# Side-chain replacements in a nanobody designed against acylphosphatase

The target is a bacterial acylphosphatase.

Target sequence: MKRAEIIVNGLVQGVGFRYYVLRHAQKLGLKGYVKNLFSGEVLTVVEGEEYKIEELFNLIKIGPPMSDVKNAFIKWFEPKNEFTKFEIRY

Starting nanobody, numbered sequentially along its chain: EVQLVESGGGVVQPGRSLRLSCAASGFTFDILSDHWVRQAPGKGLEWIGNIYNNGPTNYNPSLKSLVTISRDDSTNTLYLQMNSLRAEDTAIYYCARLVWYESGGSSLLKFYWGKGTLVTVSS

The predicted pose of the binder on its target:
Amino acid sequence: MKRAEIIVNGLVQGVGFRYYVLRHAQKLGLKGYVKNLFSGEVLTVVEGEEYKIEELFNLIKIGPPMSDVKNAFIKWFEPKNEFTKFEIRY
Amino acid sequence: EVQLVESGGGVVQPGRSLRLSCAASGFTFDILSDHWVRQAPGKGLEWIGNIYNNGPTNYNPSLKSLVTISRDDSTNTLYLQMNSLRAEDTAIYYCARLVWYESGGSSLLKFYWGKGTLVTVSS
Repeated sequence: MKRAEIIVNGLVQGVGFRYYVLRHAQKLGLKGYVKNLFSGEVLTVVEGEEYKIEELFNLIKIGPPMSDVKNAFIKWFEPKNEFTKFEIRY
Repeated sequence: EVQLVESGGGVVQPGRSLRLSCAASGFTFDILSDHWVRQAPGKGLEWIGNIYNNGPTNYNPSLKSLVTISRDDSTNTLYLQMNSLRAEDTAIYYCARLVWYESGGSSLLKFYWGKGTLVTVSS
């Protein structure tokens, strides 16, 4: 069990990015949320098995077809076990 | 104690340029990015742009041709260069720092904000 917080920028809002992340996180059995930030970034907060989070990060760096991920950042944390599902937050 | 202090605001004539500074001190967190944000009278916050800790800059598309963000790491100072100022650029200008925040053995992503500096563009 690990926790990660992932930030991407570029053409990542208004292109179905959060739904893309939701679908992949749910398929991987990961818990957490994805949201748009005021600064134009997409934030993903996720808990689960480390290798599944790494797979999600690789998918996030690719993004959906209409996106253009310019920069991506990930930081690892101790899990807080605060999530029961993966959801989009606003 | 963490601190962001903007300076360089004031009254400036239309068509002129102005450079704002933001001095940062007391940060022991991992820094992700620094931002400029403004708020015109009676309006909401408008994101101007950012600079990531590893160097890339990004701008609000509506302001891209008018502004430049830079940072001097030796003085821990963020800059906003604004050109061809218009009356609509009158606002309080804030710097903000996005960090990986640690509390009680866990970390979260958190913005720290300065108090702002007023820029008035008037004849």

All structures and outcomes described here are computed predictions, and none has been measured in an experiment.

## Mutant 1

Q: The binder's Leu98, in CDR3, only grazes the target's Glu41. What happens with glutamate in place of Leu98?

A: The mutant is expected to be a much stronger binder than the starting design and becomes the current lead. Glu98 sits near the like-charged Glu41, which does not explain the gain. The benefit may be indirect: the binder's Trp100 and Phe111 now meet the target's Ile7 and Leu37, and its Gly105 backbone hydrogen-bonds to target Lys80.

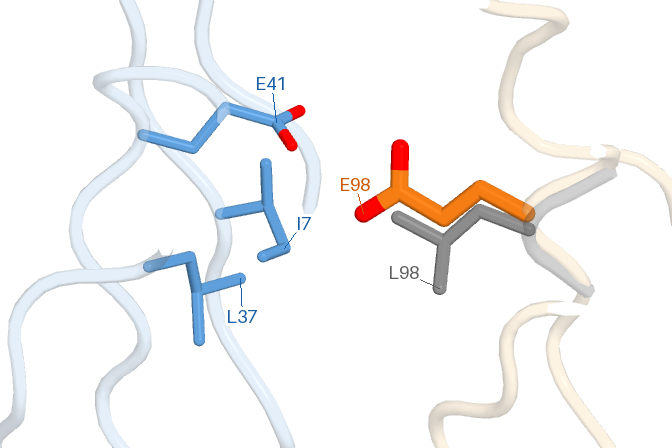
Glutamate (orange) in place of Leu98 (gray), with target residues Ile7, Leu37 and Glu41 in blue. Dashes in these pictures mark polar contacts in a single prediction; the discussion ignores those that don't recur across predictions.

## Mutant 2

Q: Ser107 and Leu108 of CDR3 each brush the target's Glu5. How does the binder fare with lysine in place of both?

A: A much weaker binder is expected, so the current lead stands. The mutant cannot be placed reliably on the target. Two long, positive side chains may disturb how this loop settles, but their effects cannot be separated here.

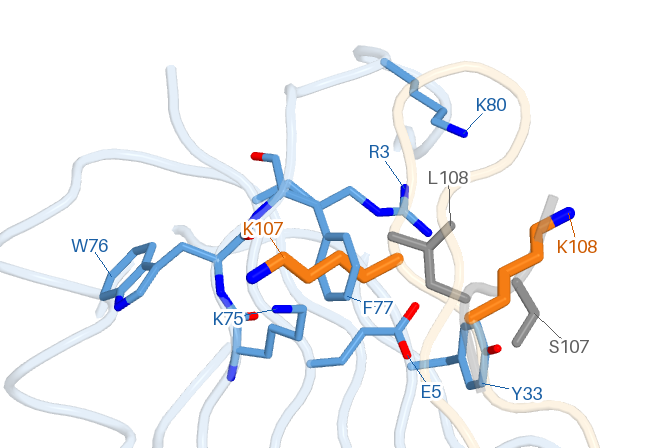
Lysines in place of Ser107 and Leu108, overlaid on the earlier design's pose near target Arg3, Glu5, Phe77 and Lys80.

## Mutant 3

Q: Trp100 of CDR3 rests against the target's Glu5, Ile7, Lys75 and Phe77. What does phenylalanine in place of Trp100 do?

A: It is expected to make a far weaker binder, and tryptophan stays. Phe100 keeps the other contacts but no longer reaches Glu5, while the binder's Trp47 picks up target Phe38. The smaller ring probably covers this stretch of the target's strands less completely than the indole does.

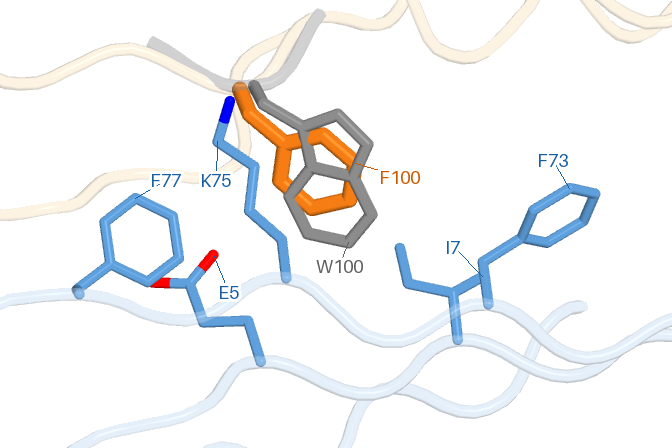
Phenylalanine in place of Trp100, with target Glu5, Ile7, Phe73, Lys75 and Phe77.

## Mutant 4

Q: Tyr52 of CDR2 lies against the target's Asn9, Asn71 and Phe73 and hydrogen-bonds to its Glu41. In CDR3, the Gly105 backbone bonds to target Lys80. What follows from glutamate in place of Tyr52 and tyrosine in place of Gly105?

A: This pair is expected to give a much weaker binder and is dropped. No dependable binding arrangement emerges. Glutamate may be repelled by Glu41 while giving up the ring's packing, and tyrosine may crowd CDR3; either could be responsible.

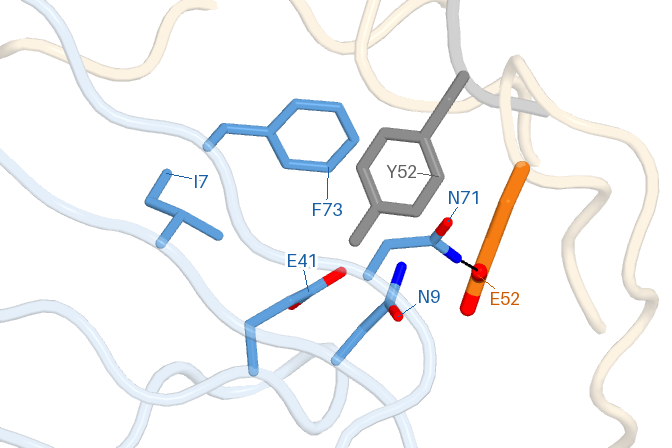
Glutamate in place of Tyr52, with target Asn9, Glu41, Asn71 and Phe73.

## Mutant 5

Q: Asn54 of CDR2 touches the target's Phe73. What is the effect of glycine in place of Asn54?

A: The mutant is expected to bind about equally well, and the current lead keeps asparagine. Gly54 has no lasting contact with the target, which suggests that the asparagine's touch on Phe73 contributes little.

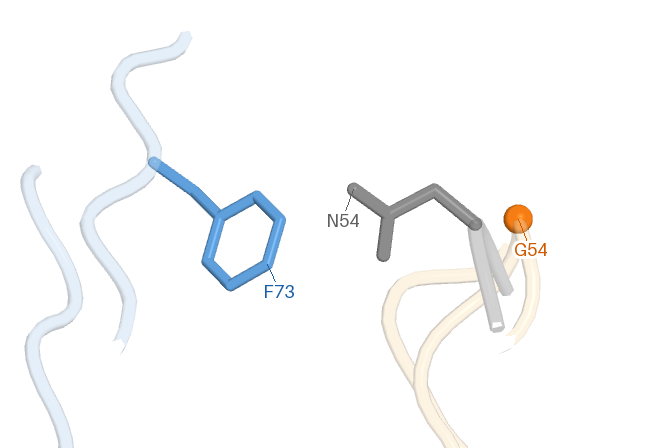
Glycine in place of Asn54, beside target Phe73.

## Mutant 6

Q: What happens with aspartate in place of Trp100, the CDR3 residue that spans the target's Glu5, Ile7, Lys75 and Phe77?

A: The expectation is a far weaker binder, so Trp100 is retained. The complex is too uncertain for its contacts to be read. A short, charged side chain probably cannot cover Ile7 and Phe77, and Glu5 may repel it even though Lys75 is nearby.

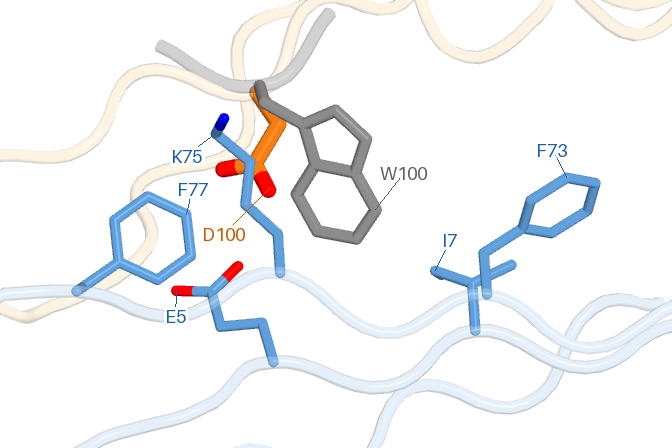
Aspartate in place of Trp100, overlaid on the earlier design's pose with target Glu5, Ile7, Lys75 and Phe77.

## Mutant 7

Q: Tyr101 of CDR3 makes no consistent contact with the target. How does aspartate in place of Tyr101 compare?

A: It is expected to give a stronger binder, and this mutant becomes the current lead. Asp101 has no consistent contact either. Elsewhere, the binder's Ser106 gains a backbone hydrogen bond to target Arg3, while Trp100 loses touch with target Ile7. Direct contacts at 101 do not explain the result; a shift in the loop's shape might.

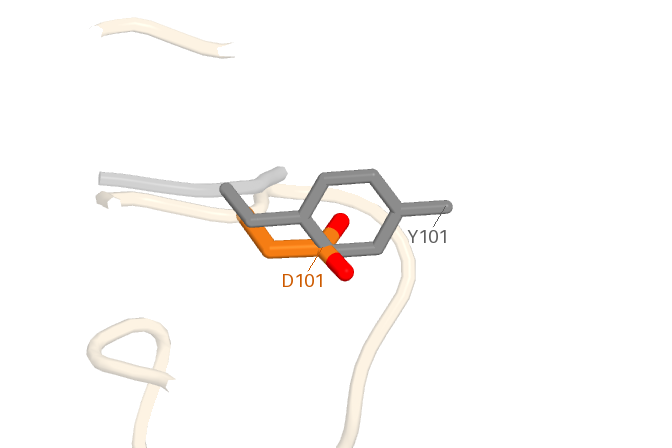
Aspartate in place of Tyr101, with no target residue near enough to be drawn.

## Mutant 8

Q: Tyr52 of CDR2 engages the target's Asn9, Glu41, Asn71 and Phe73. Leu109 of CDR3 nestles against target Ile7 and Leu43, with a backbone hydrogen bond to Glu5. What comes of tryptophan in place of Tyr52 and tyrosine in place of Leu109?

A: The result is expected to be a much weaker binder, leaving the current lead unchanged. Its position on the target is unresolved. Both replacements enlarge side chains that already lie against the target, so crowding at either site is plausible.

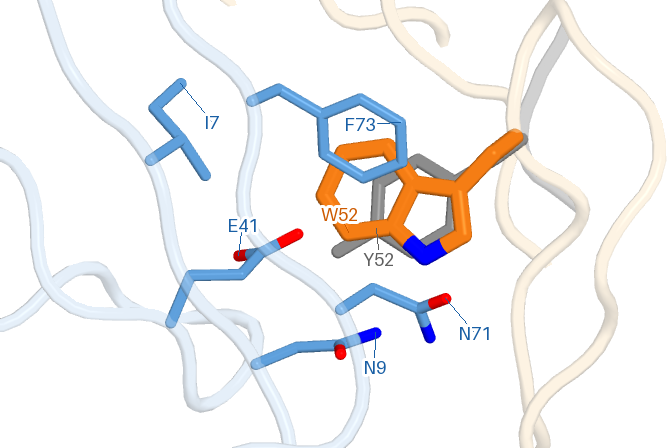
Tryptophan in place of Tyr52, with target Asn9, Glu41, Asn71 and Phe73.

## Mutant 9

Q: In CDR3, Gly105 makes a backbone hydrogen bond to the target's Lys80. Leu108 makes one to target Glu5 and leans on Glu5 and Phe77. What happens with leucine in place of Gly105 and phenylalanine in place of Leu108?

A: A stronger binder is expected, and both replacements pass into the current lead. The backbone bonds persist, and Phe108 reaches target Arg3 and Lys80 as well as Glu5 and Phe77. The binder's Thr57 and Ser106 gain backbone bonds to target Lys70 and Tyr33. Trp100 regains target Ile7, though Phe111 leaves target Leu37. Broader packing or a less flexible loop could account for the gain, but neither replacement can be credited alone.

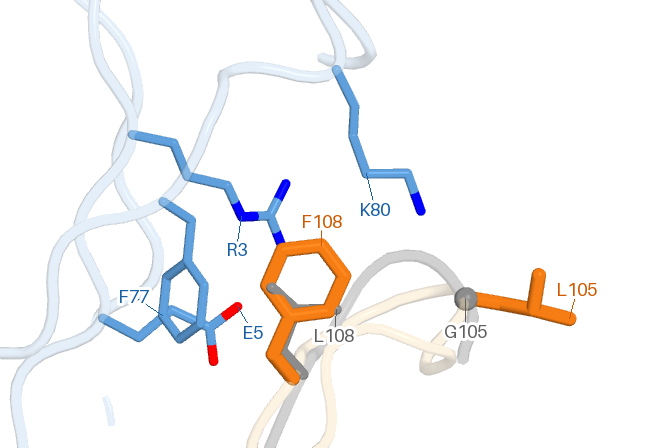
Phenylalanine in place of Leu108 and leucine in place of Gly105, with target Arg3, Glu5, Phe77 and Lys80.

## Mutant 10

Q: Pro56 of CDR2 sits against the target's Asn71. What does tyrosine in place of Pro56 do?

A: The mutant is expected to be a far weaker binder, and proline stays. Tyr56 still meets Asn71, but its neighbors Thr57 and Asn58 lose their hydrogen bonds to target Lys70. Proline's constrained backbone probably holds this segment in the shape those bonds require.

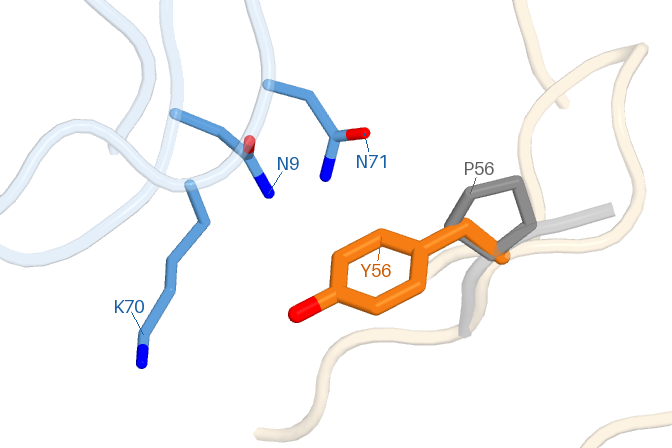
Tyrosine in place of Pro56, with target Asn9, Lys70 and Asn71.

## Mutant 11

Q: Tyr52 of CDR2 covers the target's Asn9, Asn71 and Phe73 and hydrogen-bonds to its Glu41. How does the binder fare with serine in place of Tyr52?

A: It is expected to be a much weaker binder, so the replacement is dropped. Ser52 only skims Asn9 and Phe73 and makes no bond to Glu41, and the binder's Asn58 loses its bond to target Lys70. A hydroxyl alone seems insufficient without the ring that supplies both reach and packing surface.

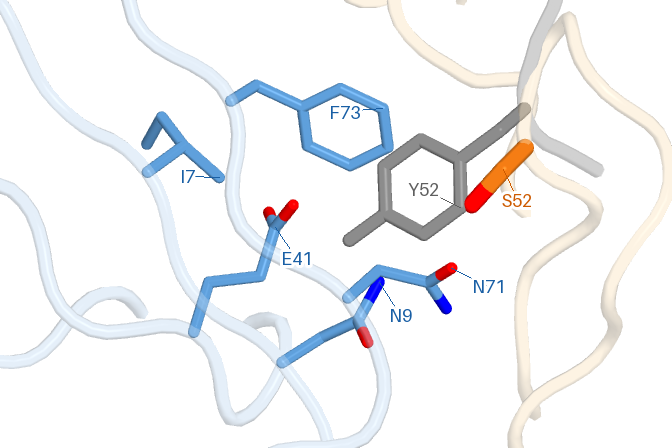
Serine in place of Tyr52, with target Asn9, Glu41, Asn71 and Phe73.

## Mutant 12

Q: His35 of CDR1 lies just within reach of the target's Ser39 and Glu41. What follows from phenylalanine in place of His35?

A: A weaker binder is expected, and the current lead holds. Phe35 settles against Ser39, but the backbone bond from the binder's Thr57 to target Lys70 disappears. A ring that cannot hydrogen-bond may suit this polar spot less well than histidine.

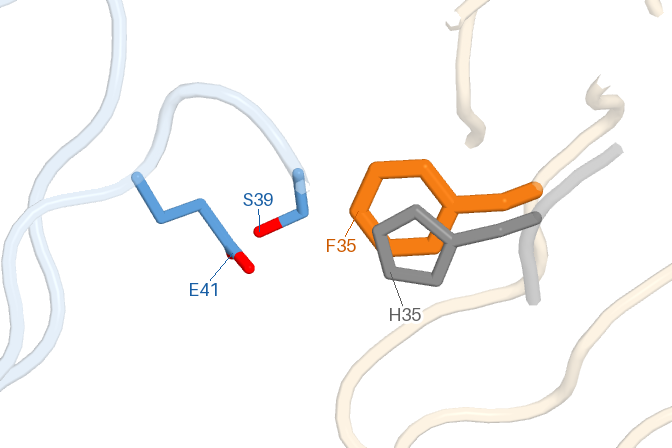
Phenylalanine in place of His35, with target Ser39 and Glu41.

## Mutant 13

Q: Asn58 of CDR2 hydrogen-bonds to the target's Asn9 and Lys70 and rests on the latter. Phe108 of CDR3 contacts target Arg3, Glu5, Phe77 and Lys80. What is the effect of valine in place of Asn58 and tyrosine in place of Phe108?

A: Together they are expected to make a weaker binder, and neither is kept. Tyr108 preserves the phenylalanine's contacts, whereas Val58 touches Asn9 without hydrogen bonding. The binder's Thr57 also loses its bond to Lys70, while Phe111 gains target Leu37. The missing CDR2 bonds are the likelier cause, although the pair does not isolate them.

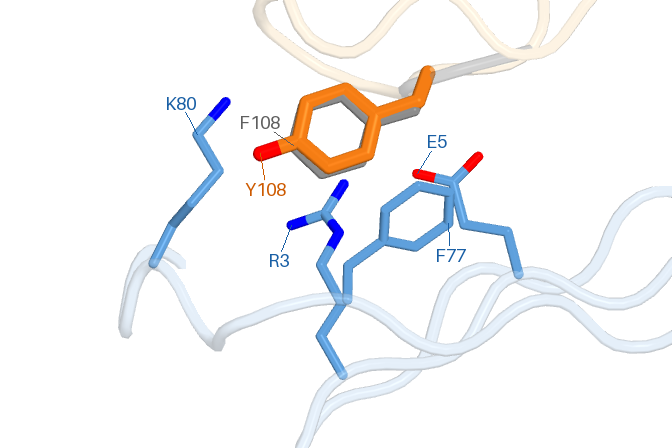
Tyrosine in place of Phe108, with target Arg3, Glu5, Phe77 and Lys80.

## Mutant 14

Q: Leu105 of CDR3 hydrogen-bonds through its backbone to the target's Lys80. What happens with phenylalanine in place of Leu105?

A: This mutant is expected to be a far weaker binder, so leucine remains. No trustworthy placement on the target is found. A backbone contact does not explain such sensitivity to the side chain, though a rigid aromatic ring may not fit the loop's bound shape.

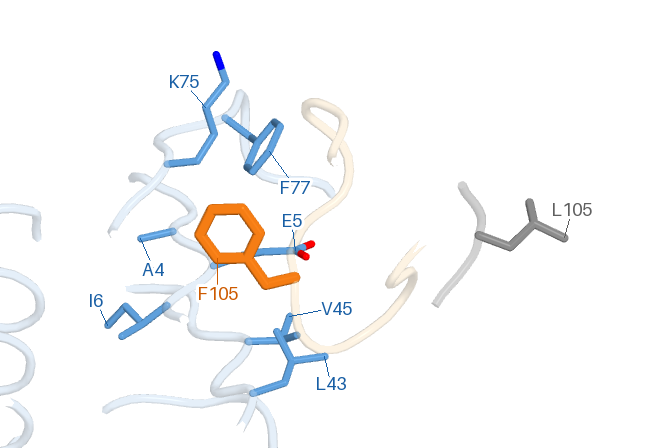
Phenylalanine in place of Leu105, overlaid on the earlier design's pose with target Glu5, Leu43, Val45 and Phe77.

## Mutant 15

Q: Ser107 of CDR3 makes glancing contact with the target's Arg3, Glu5, Tyr33, Leu43 and Val45. How does isoleucine in place of Ser107 compare?

A: A much weaker binder is expected, and serine is retained. Ile107 lies against target Phe77 instead. The binder's Ser106 loses its backbone bond to target Tyr33, and Thr57 and Asn58 lose their bonds to target Lys70. The branched side chain probably cannot fit where serine does and shifts the binder.

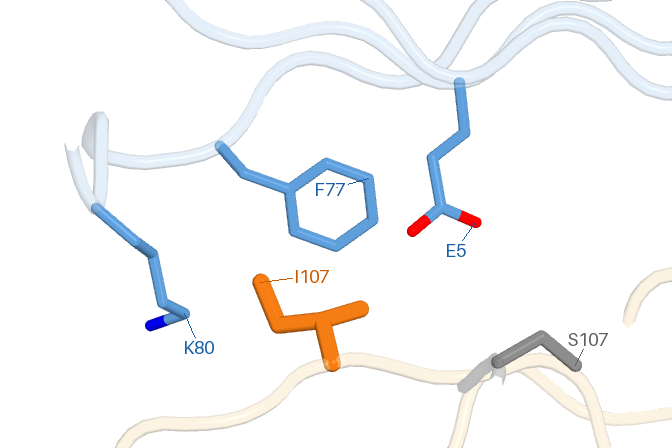
Isoleucine in place of Ser107, with the old binder overlaid on the new pose near target Glu5, Phe77 and Lys80.

## Mutant 16

Q: Phe108 of CDR3 lies across the target's Arg3, Glu5, Phe77 and Lys80, with a backbone bond to Glu5. What does lysine in place of Phe108 do?

A: The mutant is expected to be a comparable binder, and the current lead keeps Phe108. Lys108 only rests on Glu5. The binder's Thr57 loses its bond to target Lys70, while Phe111 gains target Leu37. The ring's broad contacts appear dispensable, perhaps because a positive charge near Glu5 compensates. This also hints that Lys107 is the greater problem in mutant 2.

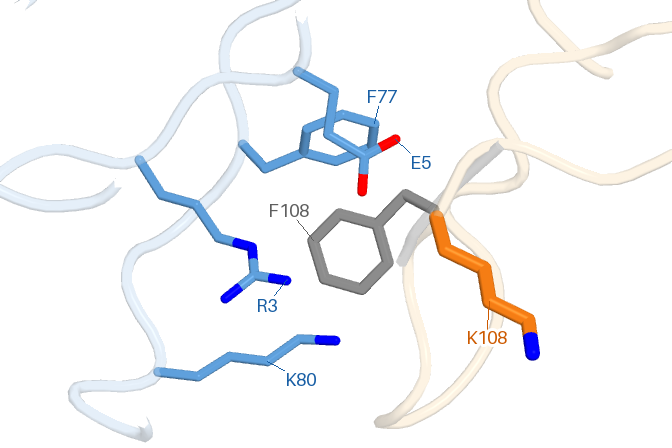
Lysine in place of Phe108, with target Arg3, Glu5, Phe77 and Lys80.

## Mutant 17

Q: In CDR3, Glu98 sits near the target's like-charged Glu41, and Phe111 leans on target Phe38. What comes of glutamine in place of Glu98 and tyrosine in place of Phe111?

A: Expected binding is about the same, and neither replacement is carried forward. Gln98 hydrogen-bonds to Glu41, but Tyr111 only brushes target Leu37, and the binder's Leu109 loses its backbone bond to target Glu5. Gains and losses may cancel, or both replacements may matter little.

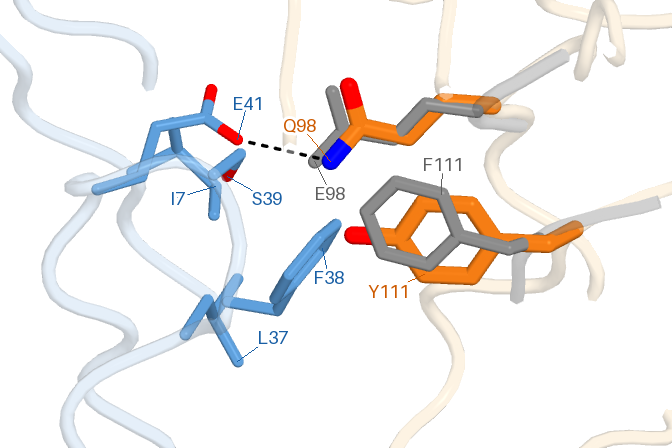
Glutamine in place of Glu98 and tyrosine in place of Phe111, with target Leu37, Phe38 and Glu41.

## Mutant 18

Q: What happens with phenylalanine in place of Glu98, the CDR3 residue whose negative charge lies close to the target's Glu41?

A: The design is expected to be a weaker binder, so Glu98 stays. Phe98 meets target Leu37, while the binder's Trp100 loses contact with target Ile7. Since leucine also does worse than glutamate here, the position seems to prefer a polar side chain.

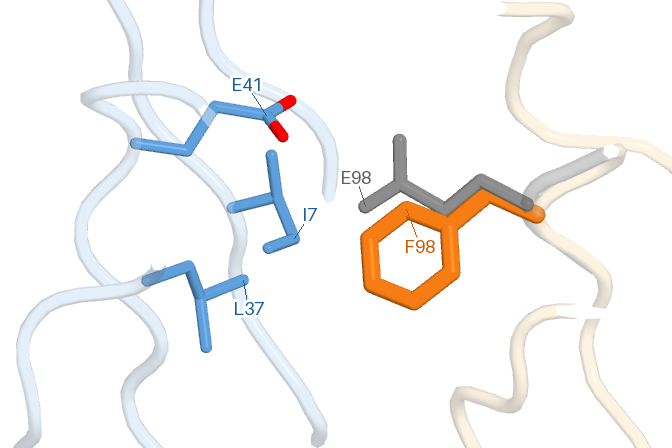
Phenylalanine in place of Glu98, with target Ile7, Leu37 and Glu41.

## Mutant 19

Q: His35 of CDR1 lightly touches the target's Ser39 and Glu41. What is the effect of threonine in place of His35?

A: It is expected to give a weaker binder and is not kept. Thr35 has no stable target contact, and the binder's Trp100 slips away from target Ile7. With phenylalanine also unfavorable, histidine may offer a useful combination of size and polarity.

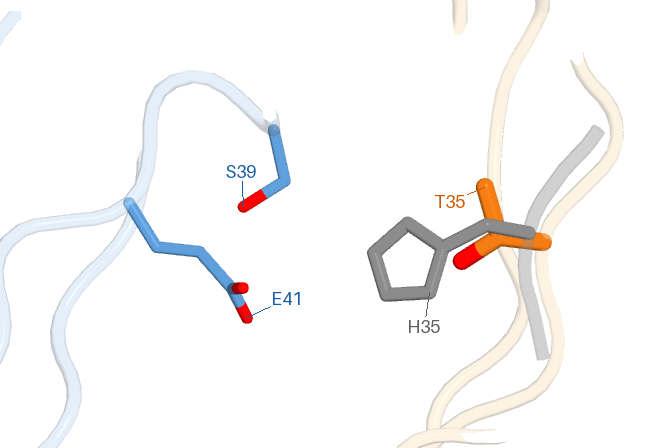
Threonine in place of His35, with target Ser39 and Glu41.

## The best design

Mutant 9 ranks best overall and is expected to be a much stronger binder than the starting design. It carries glutamate in place of Leu98, aspartate in place of Tyr101, leucine in place of Gly105 and phenylalanine in place of Leu108.

Its sequence: EVQLVESGGGVVQPGRSLRLSCAASGFTFDILSDHWVRQAPGKGLEWIGNIYNNGPTNYNPSLKSLVTISRDDSTNTLYLQMNSLRAEDTAIYYCAREVWDESGLSSFLKFYWGKGTLVTVSS

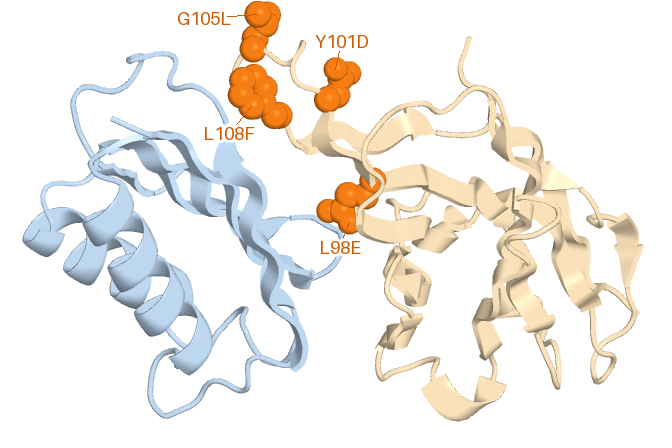
The whole final complex, with the target pale blue, the binder pale orange and the side chains that differ from the start as orange spheres.

## What this target wants from a binder

The predictions favor two aromatic anchors on the target's strands: the binder's Trp100 over Glu5, Ile7, Lys75 and Phe77, and its Tyr52 against Asn9, Asn71 and Phe73, bonded to Glu41. In CDR2 they also favor Pro56 and probably Asn58, which appear to support hydrogen bonding to target Lys70. The binder's Leu109 covers target Ile7 and Leu43, its Asp30 pairs with Lys75, and its Trp47, Phe111 and Trp113 gather around Phe38, though none of these is varied alone.

Around the anchors, the predictions favor a binder with histidine at 35, a polar residue at 98, aspartate over tyrosine at 101 and a small serine at 107. Leu105 with Phe108 is a favorable pair, although lysine serves about as well at 108. They disfavor shrinking either anchor, placing hydrophobic residues at 98, adding bulk at 107, or putting an aromatic ring at 56 or 105.